Designing an antibody Fv against a rhodanese domain

The chemical problem at this site was to cover aromatic and aliphatic side chains while also satisfying the charges, amides and exposed loop backbone around them. The target was a rhodanese domain-containing protein from Campylobacterota, and the binder was an antibody Fv. None of these binders was made or assayed, so every structure and binding effect is a computed prediction.

Target: MKKIIFIMMIGVSLMAQFKTISTSDVEQIVKDGKIAIIDIRRADEFKQYGTIKGSHKLTFFDSKGAYDIQKWMAKFTKIVKTKDTPFVLVCAHANRTKAVGRFLNENGYTNVQELDGGINYGWIDKGKKTVK

Starting Fv: VH: DVQLQESGPSLVKPSQTLSLTCSVTGDSRRIGFLSWIRKFPGNRLEYMGYVDSDGDTSYNPSLKSRISITRDTSKNQYYLDLNSVTTEDTATYYCANLFLEYWGQGTLVTVSA VL: DIVLTQSPATLSVTPGNSVSLSCRASQSVYNVLHWYQQKSHESPRLLIKFIKKLESGIPSRFSGSGSGTDFTLSINSVETEDFGMYFCQQSVTSNPTFGGGTKLEIK

A model of the two together, with the target as the first chain:
Amino acid sequence: MKKIIFIMMIGVSLMAQFKTISTSDVEQIVKDGKIAIIDIRRADEFKQYGTIKGSHKLTFFDSKGAYDIQKWMAKFTKIVKTKDTPFVLVCAHANRTKAVGRFLNENGYTNVQELDGGINYGWIDKGKKTVK
Amino acid sequence: DVQLQESGPSLVKPSQTLSLTCSVTGDSRRIGFLSWIRKFPGNRLEYMGYVDSDGDTSYNPSLKSRISITRDTSKNQYYLDLNSVTTEDTATYYCANLFLEYWGQGTLVTVSA
Amino acid sequence: DIVLTQSPATLSVTPGNSVSLSCRASQSVYNVLHWYQQKSHESPRLLIKFIKKLESGIPSRFSGSGSGTDFTLSINSVETEDFGMYFCQQSVTSNPTFGGGTKLEIK
């Protein structure tokens, strides 16, 4: 009985989870300034719509849909220095961040988060400001 | 759980367009990106390309002049069009998610005069 | 394109024995190297992702190893259900490629 419960609790705690967090959670993160926000959109999207204040601009999929995981990770690890460091991924509608977030989680990043609805639905449409 | 199912014609004539549908059932949010892959006679696998939820695509350069991958989010359906087919396009066609974790059952398409 | 070369092309084994299947990449694939099993008339089944991570529901007799350009799929104590085709696959860039496969067959 105790060993079964203990194993289940250990199993749950050892499985890193990729979380979707709210607009209000990200507002608090911006206010605190302690957790990196990584915007993986294209450069044209940054220019057109702006970014959440303090975001790191780190495009994953270019204008042709191409990616290079080795090159992207070399830049990403300069921002997120350990696999336990929390961070928030942002894209337009939270679709690109689901793909990239799952990849990072599968590669041992234990505190992967994304903004619910992305910047368009989860920030701009909710009347929150961006910076250009 | 999520399920993927390919459908379309099993026989296409040379020079025509091969058109296939991938229907997604279950938790369609797990798909996000939809890829097409084909397996030739002789067991060679070729990645064809993907479309994401926003309609953005990436194609295998060897196919880019002939391939179109599109989607209809209201139907949870994804489409492959391959133009100007030849007998060398005879293969089993699969749809899968971006990282190829969930595959459809595959559909054999024969290109024959 | 990143070429994945699998060897041997065919491997004959008696159930209960162990085997290793090789995949060599023409250039570094970071860690984005995966292994699939495909039996006749079935779709590919993911076995191992990211060189060595066993997919949920795959028996522990399967394991992966390697780094850089040289990778190995190991099957400890082969069972009759393991016979079929095995493919390695890389997705380090947006042009994924597959190896030519190794056929595992009963000796």
């Amino acid at each position: 009985m105790k060993k079964i419960i203990f194993i289940m609790m250990i199993g749950v705690s050892l499985m890193a989870q990729f979380k979707t967090i709210s607009t209000s959670d990200v507002e608090q993160i911006v206010k605190d300034g302690k957790i990196a926000i990584i915007d993986i959109r294209r450069a044209d999207e940054f220019k057109q719509y702006g970014t959440i204040k303090g975001s790191h601009k780190l495009t994953f999929f270019d204008s042709k849909g191409a990616y290079d995981i080795q090159k992207w990770m070399a830049k990403f690890t300069k921002i997120v220095k350990t696999k336990d460091t929390p961070f928030v991924l942002v894209c337009a509608h939270a679709n690109r961040t689901k793909a990239v977030g799952r990849f990072l989680n599968e590669n041992g990043y234990t505190n992967v988060q994304e903004l619910d609805g992305g910047i368009n639905y989860g920030w701009i449409d909710k009347g929150k400001k961006t910076v250009k | 759980d999520v399920q993927l199912q390919e459908s379309g014609p099993s026989l296409v004539k040379p020079s025509q367009t091969l058109s296939l549908t991938c229907s997604v059932t279950g938790d369609s949010r797990r798909i996000g990106f939809l890829s097409w892959i084909r397996k030739f006679p002789g067991n060679r696998l070729e990645y064809m390309g993907y479309v994401d939820s926003d309609g953005d695509t990436s194609y295998n350069p060897s196919l880019k002049s002939r391939i179109s991958i599109t989607r209809d989010t209201s139907k949870n359906q994804y489409y492959l069009d391959l133009n100007s087919v030849t007998t060398e396009d005879t293969a089993t066609y699969y749809c899968a998610n971006l990282f190829l974790e969930y595959w459809g059952q595959g559909t054999l398409v024969t290109v024959s005069a | 394109d990143i070429v994945l070369t699998q060897s041997p092309a065919t491997l004959s084994v008696t159930p209960g024995n162990s085997v290793s299947l090789s995949c060599r990449a023409s250039q570094s694939v970071y860690n984005v190297l995966h292994w699939y099993q495909q039996k006749s008339h079935e779709s590919p089944r993911l076995l191992i992702k990211f060189i060595k991570k066993l997919e949920s529901g795959i028996p522990s007799r399967f394991s992966g190893s390697g780094s850089g350009t040289d990778f190995t799929l190991s099957i400890n104590s082969v069972e009759t259900e393991d016979f079929g085709m095995y493919f390695c696959q890389q997705s380090v860039t947006s042009n994924p490629t597959f190896g030519g496969g190794t056929k595992l067959e009963i000796k």

The prefixes H: and L: mark the binder's heavy and light chains, and residues without a prefix belong to the target. Numbering runs sequentially along each chain and follows no antibody scheme.

In the starting model, H:F33 lay against F61, R96 and A99, while CDR-L3 hydrogen-bonded to the backbone of Y67 and I69. Salt bridges joined H:D56 to R42, and L:K49 and L:K53 to E106. Each round applied swaps to the baseline, the best design up to that point.

Round 1. H:G32H, in CDR-H1, came out ahead in the prediction. Glycine had made no lasting contact, whereas histidine hydrogen-bonded to N95 and rested against both N95 and K98. Its polar ring probably suited this polar stretch of helix, outweighing the contact with N95 that H:S53 gave up. The swap entered the baseline.

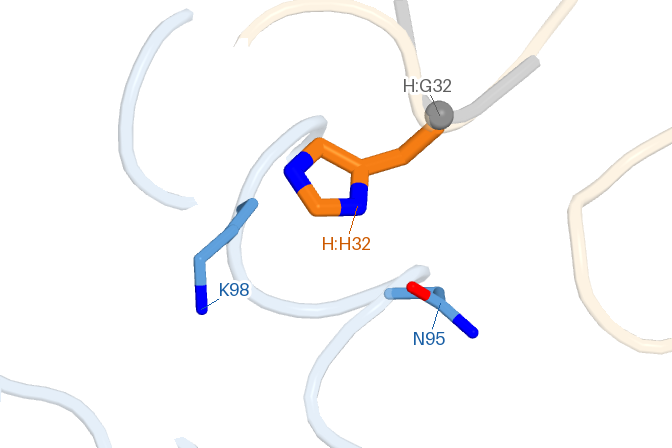
H:G32H beside target N95 and K98, with the old side chain in gray, the new one in orange and target residues in blue. Only one of the repeated predictions is pictured each time, with dashes for its possible hydrogen bonds; the discussion ignores those that don't recur across predictions.

Round 2. H:Y50F and H:T57V in CDR-H2, together with H:L98N in CDR-H3, fell far behind in the prediction. Without its hydroxyl, H:F50 lost the hydrogen bond to the G65 backbone, and it no longer lay against F61. H:V57 brushed K64 and G65 much as threonine had, while H:N98 lost leucine's faint contact with F61 and A99. The missing hydroxyl and an amide near nonpolar surface were both plausible costs, but their effects could not be separated. All three swaps were dropped.

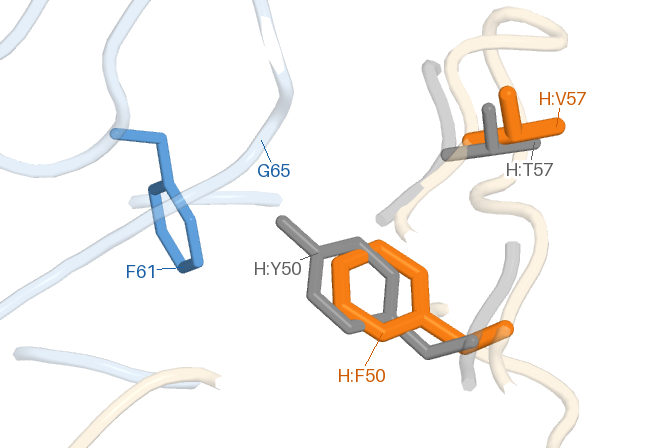
H:Y50F and H:T57V with target F61 and G65.

Round 3. With H:L98F alone, the design moved ahead in the prediction. Where leucine had only grazed F61 and A99, phenylalanine settled against both and reached Y67. Neighbouring H:F99 also gained contact with R102. The larger ring apparently filled a hydrophobic space that leucine had left partly empty, and it was carried forward.

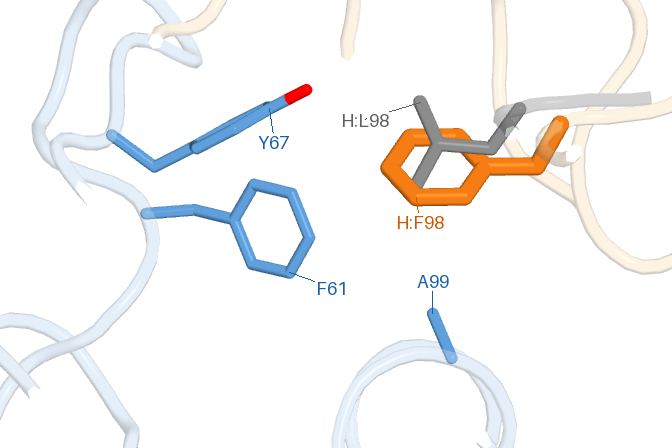
H:L98F with target F61, Y67 and A99.

Round 4. L:V92L, in CDR-L3, finished level with the baseline in the prediction. The backbone hydrogen bond to I69 survived, and the longer side chain reached Q70. However, hydrogen bonds from L:S28 to Q70 and from L:S91 to Y67 disappeared, as did the contact of H:F99 with F103. Gains and losses seemed to cancel, and valine stayed.

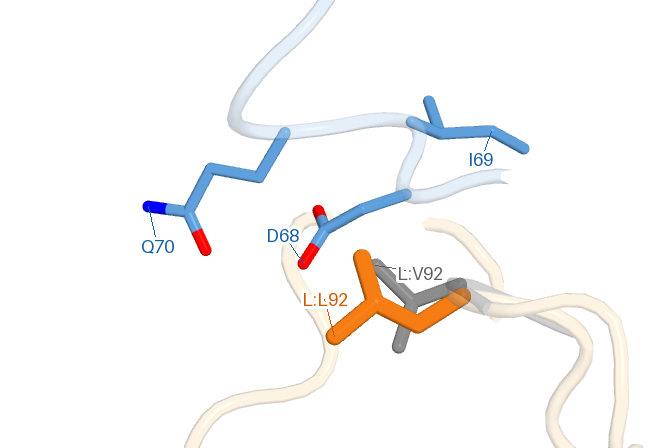
L:V92L with target D68, I69 and Q70.

Round 5. The CDR-H3 swap H:N97E left the prediction about even. Asparagine had scarcely reached R102, and glutamate formed a salt bridge with it. Pairing charges means stripping some water from each, a cost that may have offset the attraction. The swap was not kept.

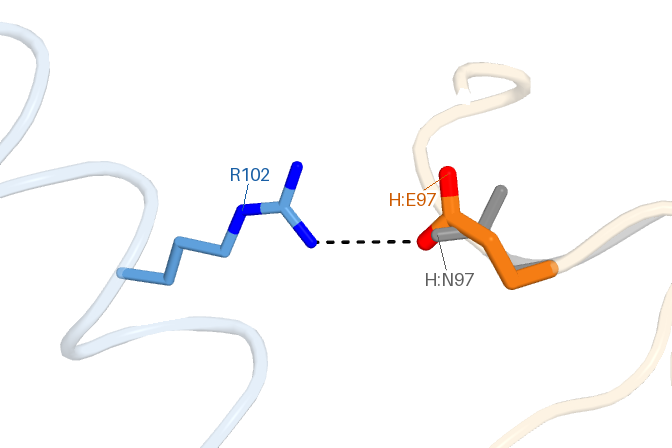
H:N97E with target R102.

Round 6. H:F33L, in CDR-H1, came out behind in the prediction. The ring had covered F61, R96 and A99, but leucine merely skimmed N95 and A99, and adjacent H:H32 lost its hydrogen bond to N95. Hydrophobicity alone appeared insufficient without the reach and flat face of phenylalanine, which remained in place.

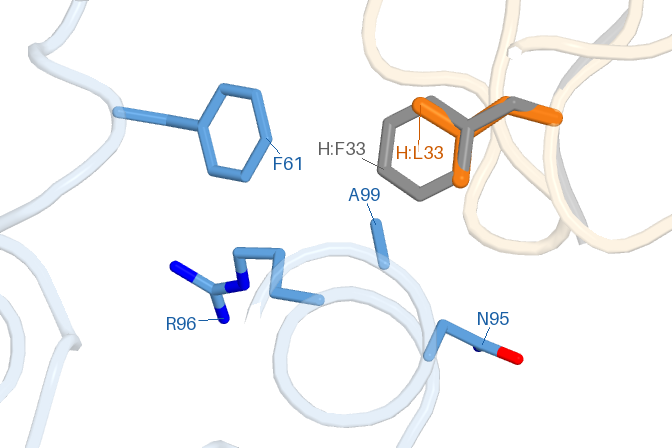
H:F33L with target F61, N95, R96 and A99.

Round 7. For H:S53T, in CDR-H2, the prediction was roughly a tie. Threonine turned a marginal contact with N95 into a hydrogen bond. Since H:H32 and H:D54 already bonded to N95, another partner perhaps had little to add. The baseline kept serine.

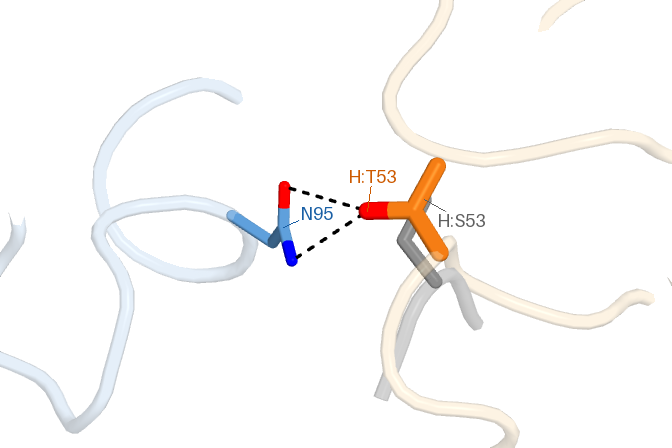
H:S53T with target N95.

Round 8. Combining H:H32G, H:F99P and L:S94G put the design behind in the prediction. The return to H:G32 erased the contacts with N95 and K98. In CDR-H3, proline only grazed R102, where phenylalanine had spanned A99, R102 and F103. In CDR-L3, glycine kept the main-chain pairing with Y67 but lost serine's additional hydrogen bond and its fit against A66 and Y67. The salt bridge from H:D56 to R42 also broke. Every swap removed contacts, so none could take the blame alone, and none was retained.

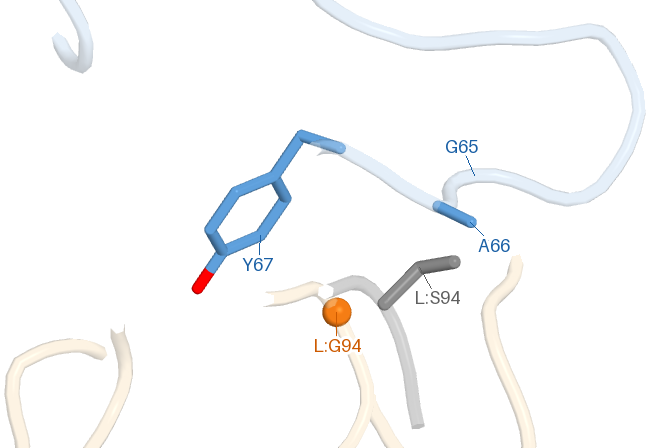
L:S94G with target G65, A66 and Y67.

Round 9. L:V92Y ended behind the baseline in the prediction. Tyrosine hydrogen-bonded to D68 and Q70 and leaned on I69 and Q70, but the backbone bond to I69 was gone. L:S28 also lost Q70, and L:Y30 lost Q70 and M73. Unlike leucine, the bulky ring seemed to disturb the main-chain pairing and cost more than it added. It was discarded.

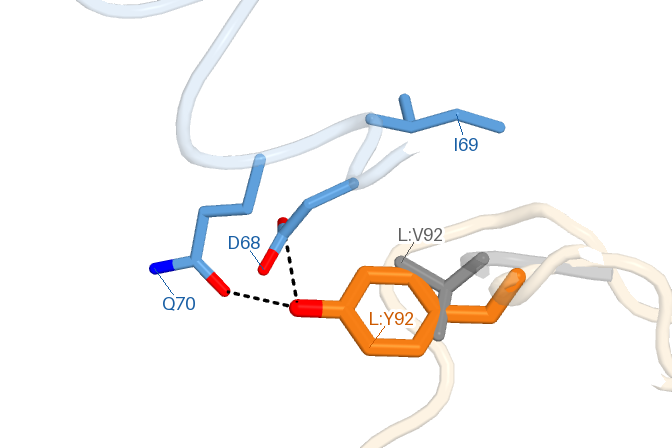
L:V92Y with target D68, I69 and Q70.

Round 10. The prediction placed H:D54T, in CDR-H2, behind. Aspartate had hydrogen-bonded to H93 and N95, and threonine made only glancing contact with either. A new bond from H:S53 to N95 did not make up the difference. The carboxylate's reach and ability to accept hydrogen bonds probably mattered, and aspartate stayed.

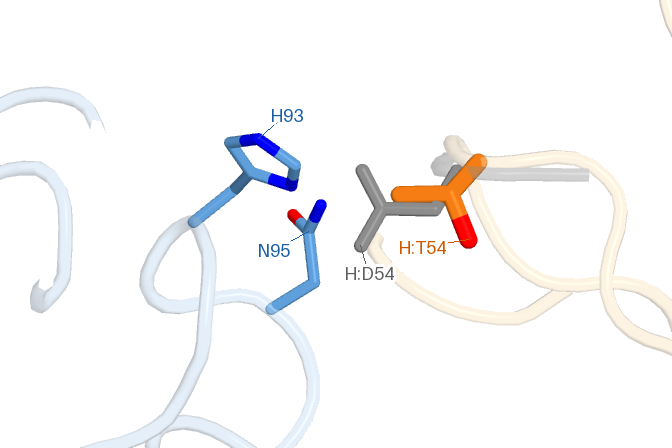
H:D54T with target H93 and N95.

Round 11. L:Y30R, in CDR-L1, came out far behind in the prediction. Tyrosine had rested on I69, Q70 and M73, a largely nonpolar patch that a flexible, charged side chain might suit poorly. The variant could not be placed reliably on the target, however, so there were no new contacts to check that explanation against. Tyrosine was kept.

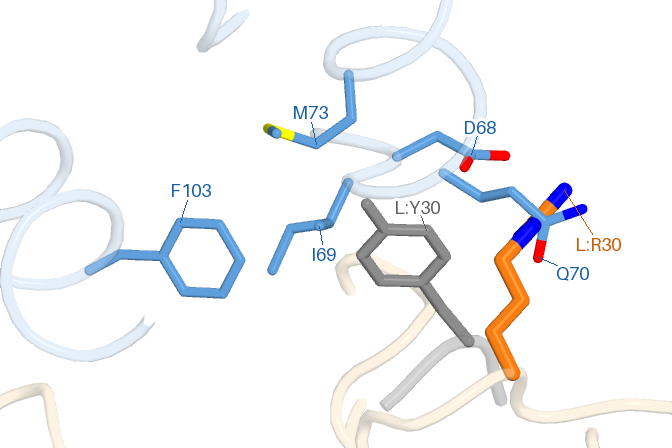
L:Y30R, superimposed on the baseline's pose, with target D68, I69, Q70, M73 and F103.

Round 12. L:T93E, in CDR-L3, landed neither ahead nor behind in the prediction. Threonine had touched D68 and hydrogen-bonded through its backbone to Y67, whereas glutamate brought a negative charge close to that of D68. Although H:Y50 regained close contact with G65, the contacts did not clearly explain why this was tolerated. The baseline was unchanged.

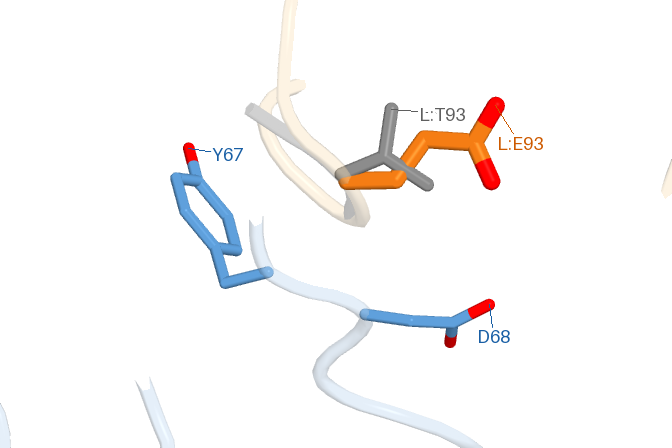
L:T93E with target Y67 and D68.

Round 13. L:S94I dropped behind in the prediction. Isoleucine preserved the main-chain pairing with Y67 and the contact with A66, but lost serine's close fit against Y67 and its additional bond to that residue's backbone. A small hydroxyl-bearing side chain seemed better matched to this loop, and serine remained.

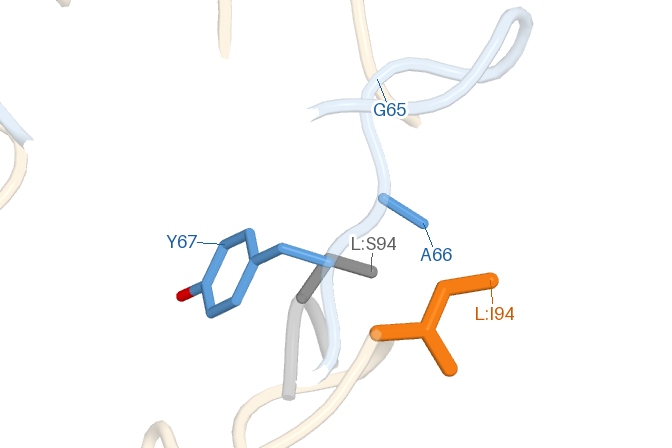
L:S94I with target G65, A66 and Y67.

Round 14. H:S58F in CDR-H2, L:V32N in CDR-L1 and L:V92L together came out ahead in the prediction. Phenylalanine extended serine's contact with G65 to A66, plausibly because such small residues leave room for a flat ring. L:N32 traded valine's fit against I69 for light contact with I69 and F103, and L:L92 again reached Q70. Elsewhere, L:Y30 lost I69, L:S28 lost Q70 and H:F99 lost F103. Because L:V92L alone had been neutral, the gain presumably involved the other swaps or their combination. All three were kept.

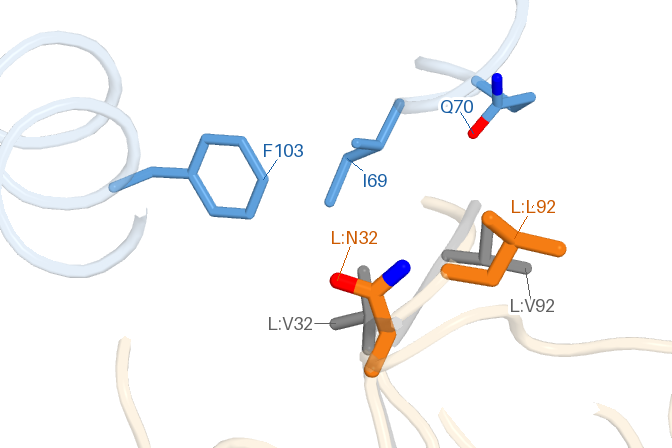
L:V92L and L:V32N with target I69, Q70 and F103.

The best design thus carried H:G32H, H:S58F, H:L98F, L:V32N and L:V92L. It finished far ahead of the start in the prediction, with a confidently modelled interface.

Final Fv: VH: DVQLQESGPSLVKPSQTLSLTCSVTGDSRRIHFLSWIRKFPGNRLEYMGYVDSDGDTFYNPSLKSRISITRDTSKNQYYLDLNSVTTEDTATYYCANFFLEYWGQGTLVTVSA VL: DIVLTQSPATLSVTPGNSVSLSCRASQSVYNNLHWYQQKSHESPRLLIKFIKKLESGIPSRFSGSGSGTDFTLSINSVETEDFGMYFCQQSLTSNPTFGGGTKLEIK

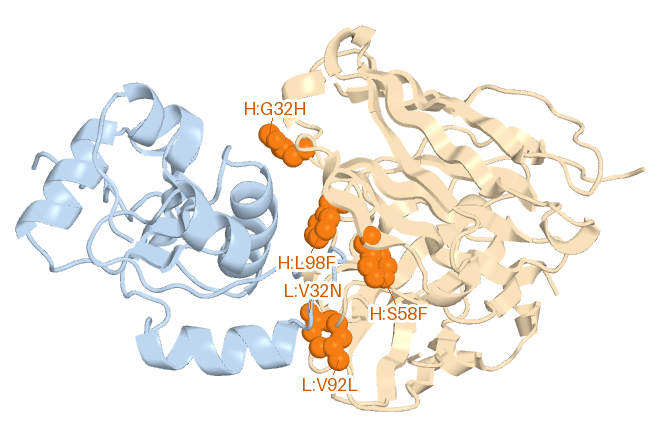
The final complex, with the target in pale blue, the binder in pale orange and side chains that differ from the start as orange spheres.

Against this target, the predictions favored aromatic rings at H:33 and H:98 over F61 and A99, where leucine did less well. H:Y50 and H:F99 extended that surface, although both were changed only alongside other swaps. Around H93 and N95, the preference was for hydrogen-bonding side chains, histidine at H:32 and aspartate at H:54. Salt bridges to R42, R102 and E106 completed the modelled interface, but adding one from H:97 brought no gain.

On the light chain, the predictions favored tyrosine at L:30, serine at L:94, and valine or leucine at L:92, with CDR-L3 paired to the backbone of Y67 and I69. They disfavored arginine at L:30, tyrosine at L:92 and isoleucine at L:94, and suggested judging each new contact against those it displaced.